# Editing a minibinder against a discoidin domain-containing protein

The target was a discoidin domain-containing protein from an unclassified Streptomyces.

Target sequence: MKGTSGADAGGSSFDVIDPGPELPRTGWTAKASDASQWDAPGNMLDGNSGTRYSSGTGQYDGLWIQVDMGQTQTFNKIVLDVGGSVSDYARSADVYVSTDGTDWTKVSSVADGQRVHLISFPTQTARYIKVVNTGNVARNWWSVAEFNLYN

Starting binder sequence: QSASEKRREYLKNLMLVAKAIQELYKEHPEIEDFFENGPGVSVEYDTKMSPEEVVKYLKKEYKRLKKLQ

Co-folded model of the target and the binder:
């Protein structure tokens, strides 16, 4: 990312965007289209930045992660935290939500991926969220050490 | 300090680290090219490091890995 956040055009070195308190993740489960045998999707929900989901394959358009929040939640922001990996973050992604896990509505399309990626969108009330990687970065896996939602 | 407050402070540090890496890349485009567009080297830093520690570590790792090529 060579551009600026919506708040700071290269002028602040201290204050990044604070998304506020995260939604509690009790009862959440995760799955993915592809996962390495060592880094299961649930690792991105465990509160331990030393564990991660990883794809086990190079990033490709259509690779996805999905979170079932167990019940309807209200939210308008995601943070995808790649952990300590220099390069395993998605460069671009589409975000979908669903109330039933089968009928999906796209709520965001972004191309400003970064190691700690805050994605904002109009407030949603839904049980499921899916993030679809839309880049082709064959040299790197996709990793997510922590996945959080905010309202 | 609550667990939620600790996670938010940790997240702020990670965002500051990410910003410091972007500044490193601005000053050293060759390091950006190596890590982001190169042969797929696997480099990981400790998420508890300060922004300054991460930048120093990445500069050292770049020099080490480049010599191996």
């Amino acid at each position: 990312m060579k551009g600026t956040s919506g708040a700071d055009a290269g002028g602040s070195s201290f204050d990044v965007i604070d998304p506020g308190p995260e939604l509690p993740r009790t009862g959440w489960t995760a799955k993915a289209s592809d996962a390495s045998q060592w880094d299961a999707p649930g690792n991105m929900l465990d509160g331990n930045s030393g564990t991660r989901y990883s794809s086990g394959t190079g990033q490709y358009d259509g690779l996805w992660i999905q979170v079932d929040m167990g019940q309807t939640q209200t939210f308008n922001k995601i943070v995808l935290d790649v952990g300590g990996s220099v390069s395993d973050y998605a460069r671009s992604a589409d975000v979908y939500v669903s109330t039933d896990g089968t009928d999906w509505t796209k709520v965001s399309s972004v191309a400003d991926g970064q190691r700690v990626h805050l994605i904002s969108f109009p407030t949603q009330t839904a049980r499921y969220i899916k993030v679809v990687n839309t880049g082709n970065v064959a040299r790197n896996w996709w990793s997510v050490a922590e996945f959080n939602l905010y309202n | 300090q609550s667990a939620s407050e600790k996670r938010r402070e940790y997240l702020k540090n990670l965002m500051l680290v990410a910003k410091a890496i972007q500044e490193l890349y601005k000053e050293h485009p060759e390091i950006e090219d190596f890590f982001e567009n190169g042969p797929g080297v696997s480099v990981e830093y400790d998420t508890k490091m300060s922004p300054e520690e991460v930048v120093k570590y990445l500069k050292k790792e770049y020099k080490r890995l480049k010599k191996l090529q």

Every structure and every change in binding described here was predicted, not measured.

## 1. E to K at position 23

The way I see it, E to K at position 23 was a predicted loss for binding. Neither side chain, on the binder's first helix, made lasting contact with the target, and binder E44 merely shifted from target S85 to G84. The contacts did not explain the loss. The starting design remained the running best.

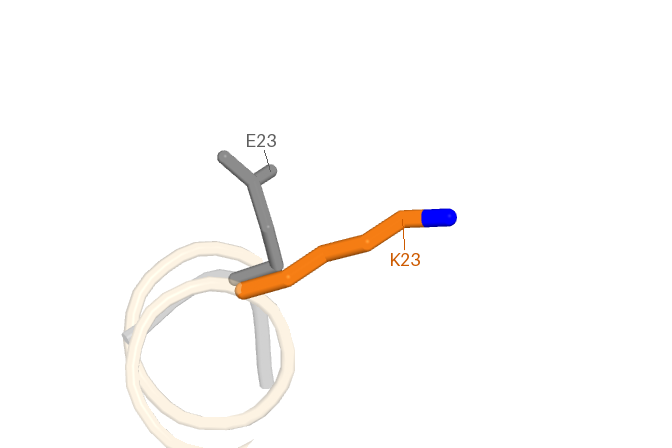
E to K at position 23, with the old side chain gray and the new one orange; target residues, blue in the close-ups, are too distant to appear here. Only one of the repeated predictions is pictured each time, with dashes for its possible hydrogen bonds; the description keeps to bonds found in a majority of the models.

## 2. Y to R at position 45

With Y to R at position 45, the binder was expected to bind far less tightly. This loop tyrosine had rested against target G84 and V86, with a hydrogen bond between its backbone and that of G84. The variant could not be placed reliably on the target and was dropped. Glycine leaves the backbone exposed, and a flat ring probably covered that surface better than a flexible, charged chain could.

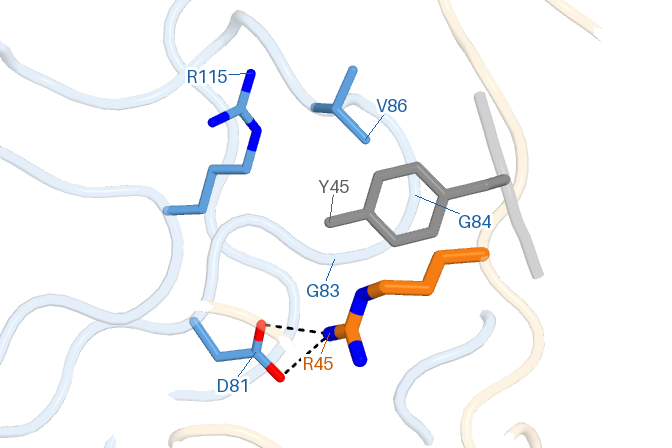
Y to R at position 45, with target D81, G83, G84, V86 and R115.

## 3. V to D at position 43 and Y to D at position 45

Taken as a whole, the variant with V to D at position 43 and Y to D at position 45 was predicted to bind far less tightly than the running best. Both original loop residues had touched target V86, and their backbones had hydrogen-bonded to target V86 and G84, respectively. No dependable binding arrangement emerged. Burying carboxylates against a valine is likely to be costly, though the blame could not be divided. Neither edit was kept.

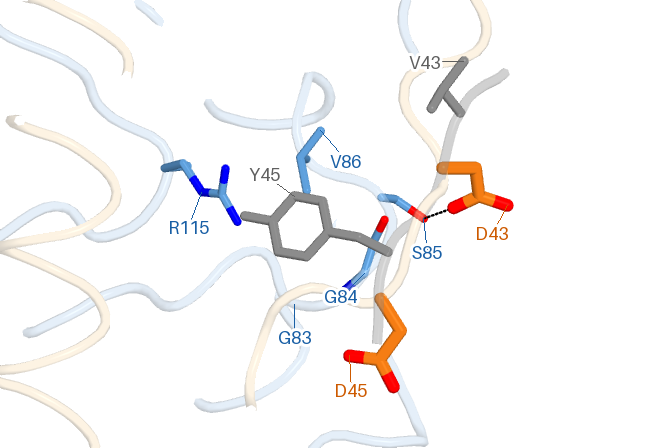
V to D at position 43 and Y to D at position 45, with target G83 through V86 and R115.

## 4. Y to E at position 45

As I read it, Y to E at position 45 was a large predicted loss, and it was discarded. The tyrosine's fit against target G84 and V86 again gave way to an uncertain placement. Since both charges had fared badly here, the likelier problem was the missing ring, or the burial of any charge at all.

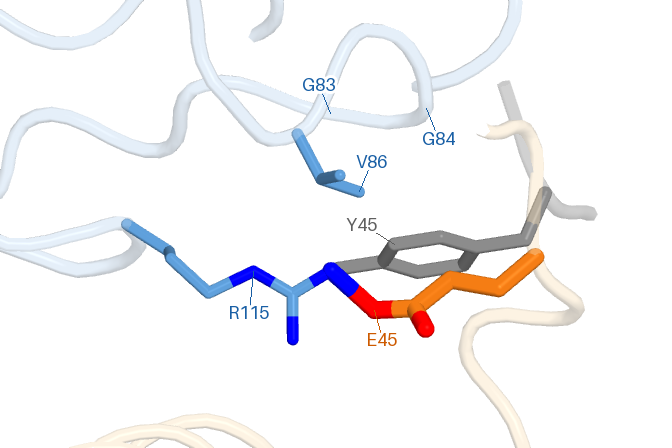
Y to E at position 45, with target G83, G84, V86 and R115.

## 5. S to P at position 4

With S to P at position 4, the binder was expected to bind about as tightly. The serine's hydrogen bond to target E22 vanished and proline made no lasting contact, while binder R7 settled against E22. Exposed hydrogen bonds often add little, and a helix tolerates proline best near its beginning, which may explain the indifference. The running best was unchanged.

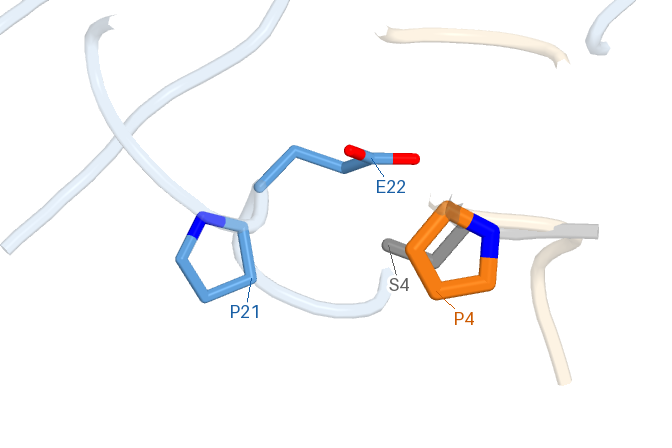
S to P at position 4, with target P21 and E22.

## 6. R to E at position 8 and G to S at position 40

Taken together, R to E at position 8 and G to S at position 40 gave far weaker predicted binding than the running best. Binder R8, on the first helix, had formed a salt bridge with target D18 and lain against G20 and P21. Binder G40, in a loop, had only grazed target R139. The variant found no convincing placement and was dropped. Repulsion from target D18 was a plausible cause, but losing a flexible glycine could also have mattered.

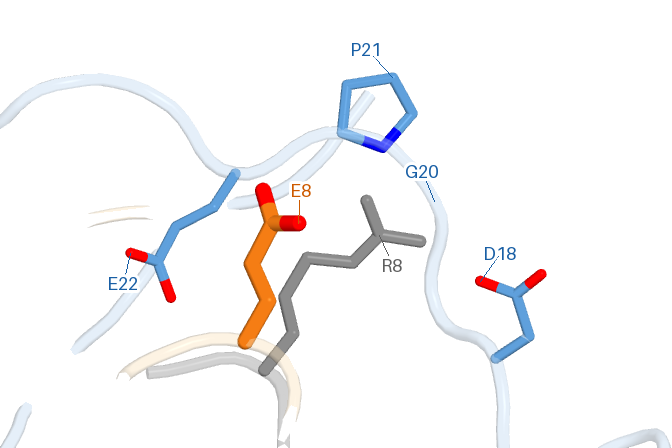
R to E at position 8, with target D18, G20, P21 and E22.

## 7. M to F at position 15 and E to R at position 44

To my eye, M to F at position 15 with E to R at position 44 was a non-event for predicted binding. Phenylalanine kept the methionine's contacts with target V16 and V116. In the binder's loop, position 44 lost its salt bridge to target R52 and put a like charge beside it. However, the arginine lay along target R52, G84 and S85 and hydrogen-bonded to the G50 backbone. Gains and losses may have cancelled, and neither edit was carried forward.

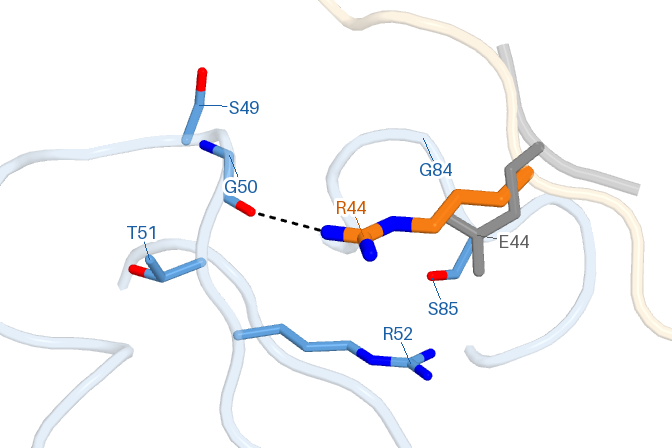
E to R at position 44, with target S49 through R52, G84 and S85.

## 8. Q to D at position 22

With Q to D at position 22, the binder was expected to bind much more tightly. The glutamine, on the first helix, had touched target M1, whereas aspartate formed a salt bridge with target R115. Among other shifts, binder Y25 lost its hydrogen bond to R115, and binder Y10 switched its hydrogen bond from target S49 to D81. A charge pair with R115 was probably worth more than contact with the tip of the target chain. This variant became the running best.

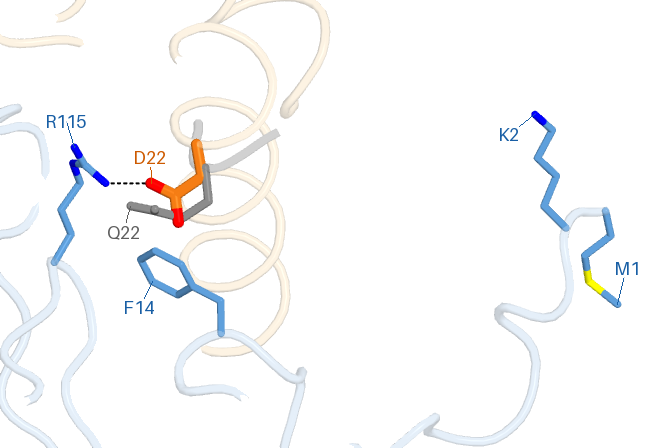
Q to D at position 22, with target M1, K2, F14 and R115.

## 9. V to P at position 43

Taken alone, V to P at position 43 gave a variant predicted to bind less tightly than the running best. Proline preserved both the packing and the backbone hydrogen bond with target V86, so the local contacts did not explain the result. Its rigidity may have strained the loop: binder E44 left target G84, and binder E36 lost its salt bridge to target R115. Valine stayed.

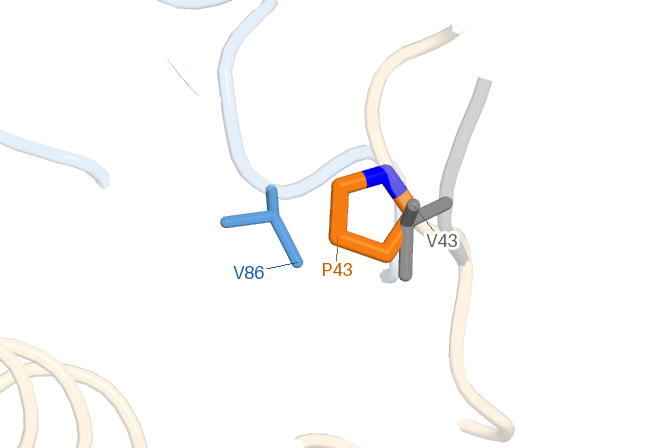
V to P at position 43, with target V86.

## 10. F to K at position 35

The way I see it, F to K at position 35 was a large loss for computed binding. In the running best, this second-helix residue had hydrogen-bonded through its backbone to target R139. Lysine only brushed target S87 and N140, and neighbouring binder E36 lost its salt bridges to target R91 and R115. A positive charge may have been unwelcome near these arginines, or the ring may have held the helix in place. The edit was rejected.

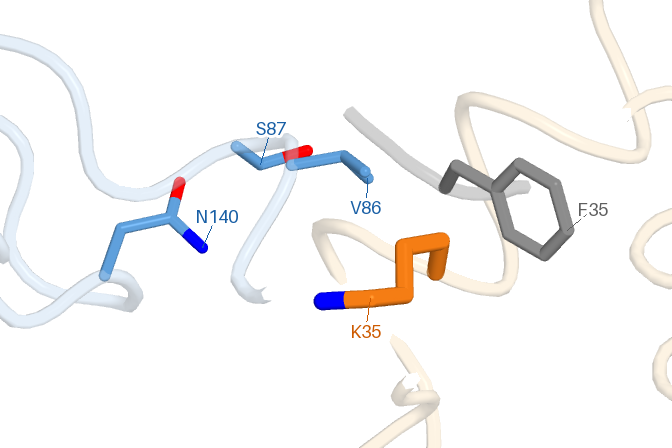
F to K at position 35, with target V86, S87 and N140.

## 11. A to D at position 18 and E to W at position 44

With A to D at position 18 and E to W at position 44, the binder was expected to bind more tightly. The alanine had scarcely reached target R115. Aspartate, a helical turn from binder D22, formed a salt bridge with that arginine and hydrogen-bonded to the backbone of target R115 and V116.

In the loop, tryptophan gave up the glutamate's salt bridge to target R52 but spread across R52, G83, G84 and S85, a surface that plausibly suited a broad ring. Neither edit was tested alone, so the credit belonged to the pair. Both entered the running best.

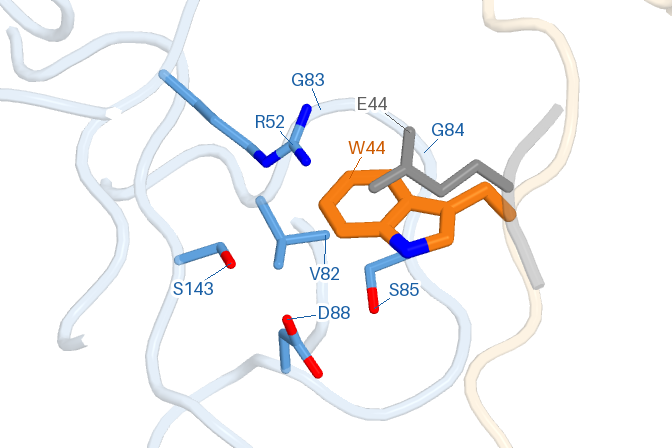
E to W at position 44, with target R52, V82 through S85, D88 and S143.

## 12. L to D at position 16 and E to W at position 36

Taken together, L to D at position 16 and E to W at position 36 left modelled binding far weaker than in the running best. On the first helix, aspartate lost the leucine's contact with target V16. On the second, tryptophan merely leaned on target R91, where glutamate had formed salt bridges with R91 and R115 and hydrogen bonds with Y89 and R139. Either the lost nonpolar contact or the lost polar network could have been responsible. Both edits were dropped.

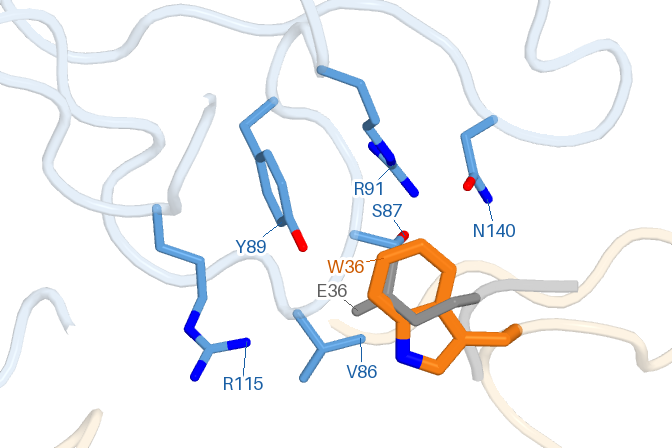
E to W at position 36, with target V86, S87, Y89, R91, R115 and N140.

## 13. W to A at position 44 and Y to S at position 45

As I read it, W to A at position 44 with Y to S at position 45 was a large predicted loss. Alanine only skimmed target G84 and S85, which tryptophan had covered. Serine retained the backbone hydrogen bond to target G84 but lost the tyrosine's packing against G84, V86 and R115. This suggested that backbone pairing was not enough without large side chains around it. The running best kept both rings.

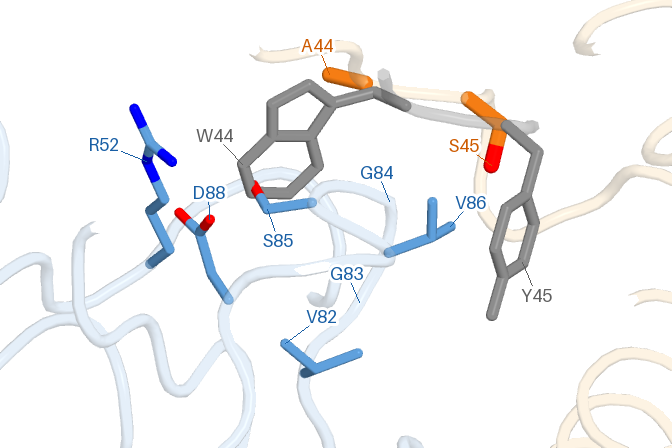
W to A at position 44 and Y to S at position 45, with target R52, V82 through V86 and D88.

## 14. D to L at position 18 and I to V at position 21

With D to L at position 18 and I to V at position 21, the binder was expected to bind far less tightly. Leucine still touched target R115 but could not reproduce the aspartate's salt bridge or its hydrogen bonds to the target backbone. The shorter valine lost the isoleucine's contact with R115. Both edits loosened the first helix's hold on that arginine, a likely cause that could not be pinned on either alone. Neither was kept.

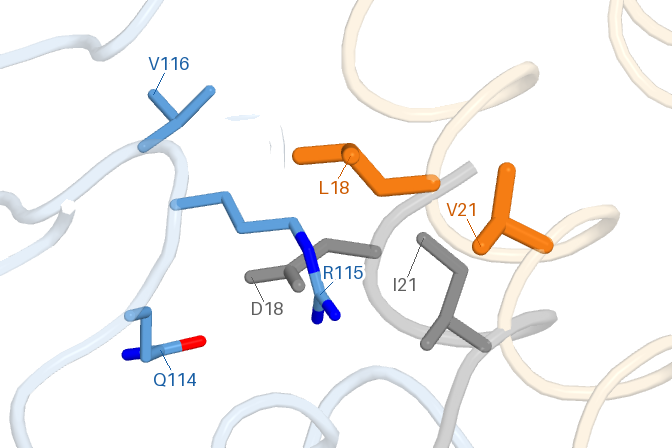
D to L at position 18 and I to V at position 21, with target Q114, R115 and V116.

## 15. R to Q at position 7

Taken alone, R to Q at position 7 gave a variant predicted to bind about as tightly as the running best. The arginine had rested against target E22, and glutamine met target E146 instead. Elsewhere, binder D18 lost its hydrogen bonds to the target backbone, while binder R8 gained a bond to the backbone of target G20. The various shifts apparently balanced, and arginine stayed.

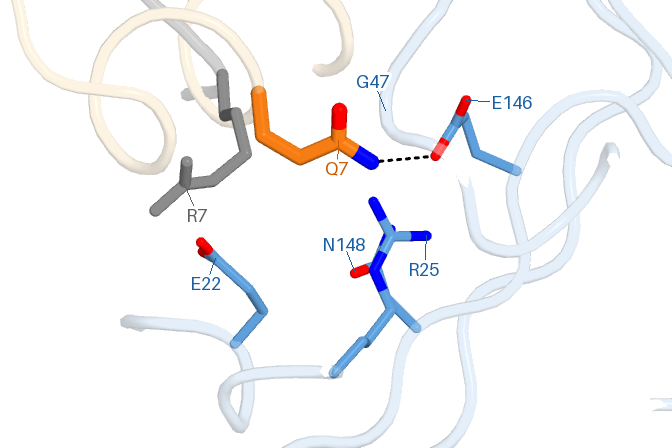
R to Q at position 7, with target E22, R25, G47, E146 and N148.

## 16. L to R at position 14

To my eye, L to R at position 14 was a gain for predicted binding. The leucine, on the first helix, had touched target V116. Arginine kept that contact, added a salt bridge to target D81, and lay against target G83, hydrogen-bonding to its backbone. Its hydrocarbon stem probably stood in for leucine while its charged tip reached new partners. Although some packing was lost elsewhere, this variant became the running best.

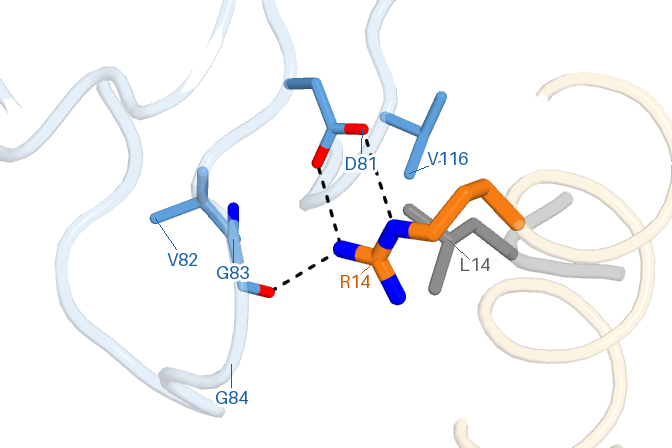
L to R at position 14, with target D81 through G84 and V116.

## The overall best design

The best design carried L to R at position 14, A to D at position 18, Q to D at position 22 and E to W at position 44. It was predicted to bind far more tightly than the starting design, and its interface was modelled with confidence.

Final binder sequence: QSASEKRREYLKNRMLVDKAIDELYKEHPEIEDFFENGPGVSVWYDTKMSPEEVVKYLKKEYKRLKKLQ

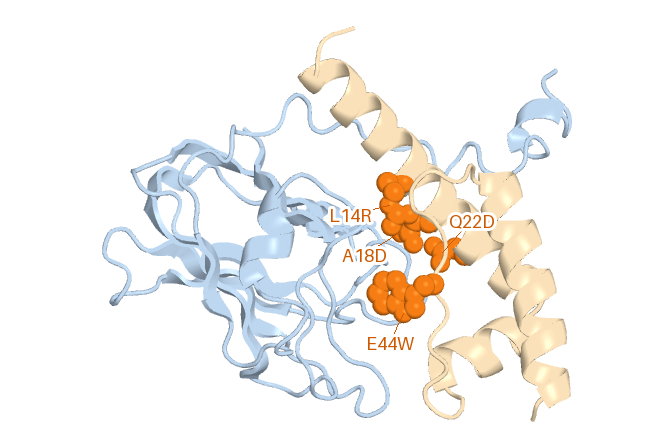
The whole final complex, with the target pale blue, the binder pale orange and the side chains that differ from the start as orange spheres.

## What this target wants from a binder

The predictions favored acidic side chains around target R115 and R91, supplied by binder D18, D22 and E36, with D22 the most directly supported. They also favored arginine at binder position 14, facing target D81. Along target G84 through V86, they favored backbone pairing supported by aromatic rings: binder Y45 most clearly, along with F35 and probably W44. Binder L11, M15, L16 and I21 supplied further packing, though their separate contributions were untested.

The predictions argued against a charge at binder position 45, lysine at 35 or 23, and proline at 43. Paired edits also warned against shrinking both loop rings, reversing the charge of binder R8, or making binder D18 or E36 hydrophobic. Binder positions 4 and 7 tolerated the substitutions tried, with no predicted gain.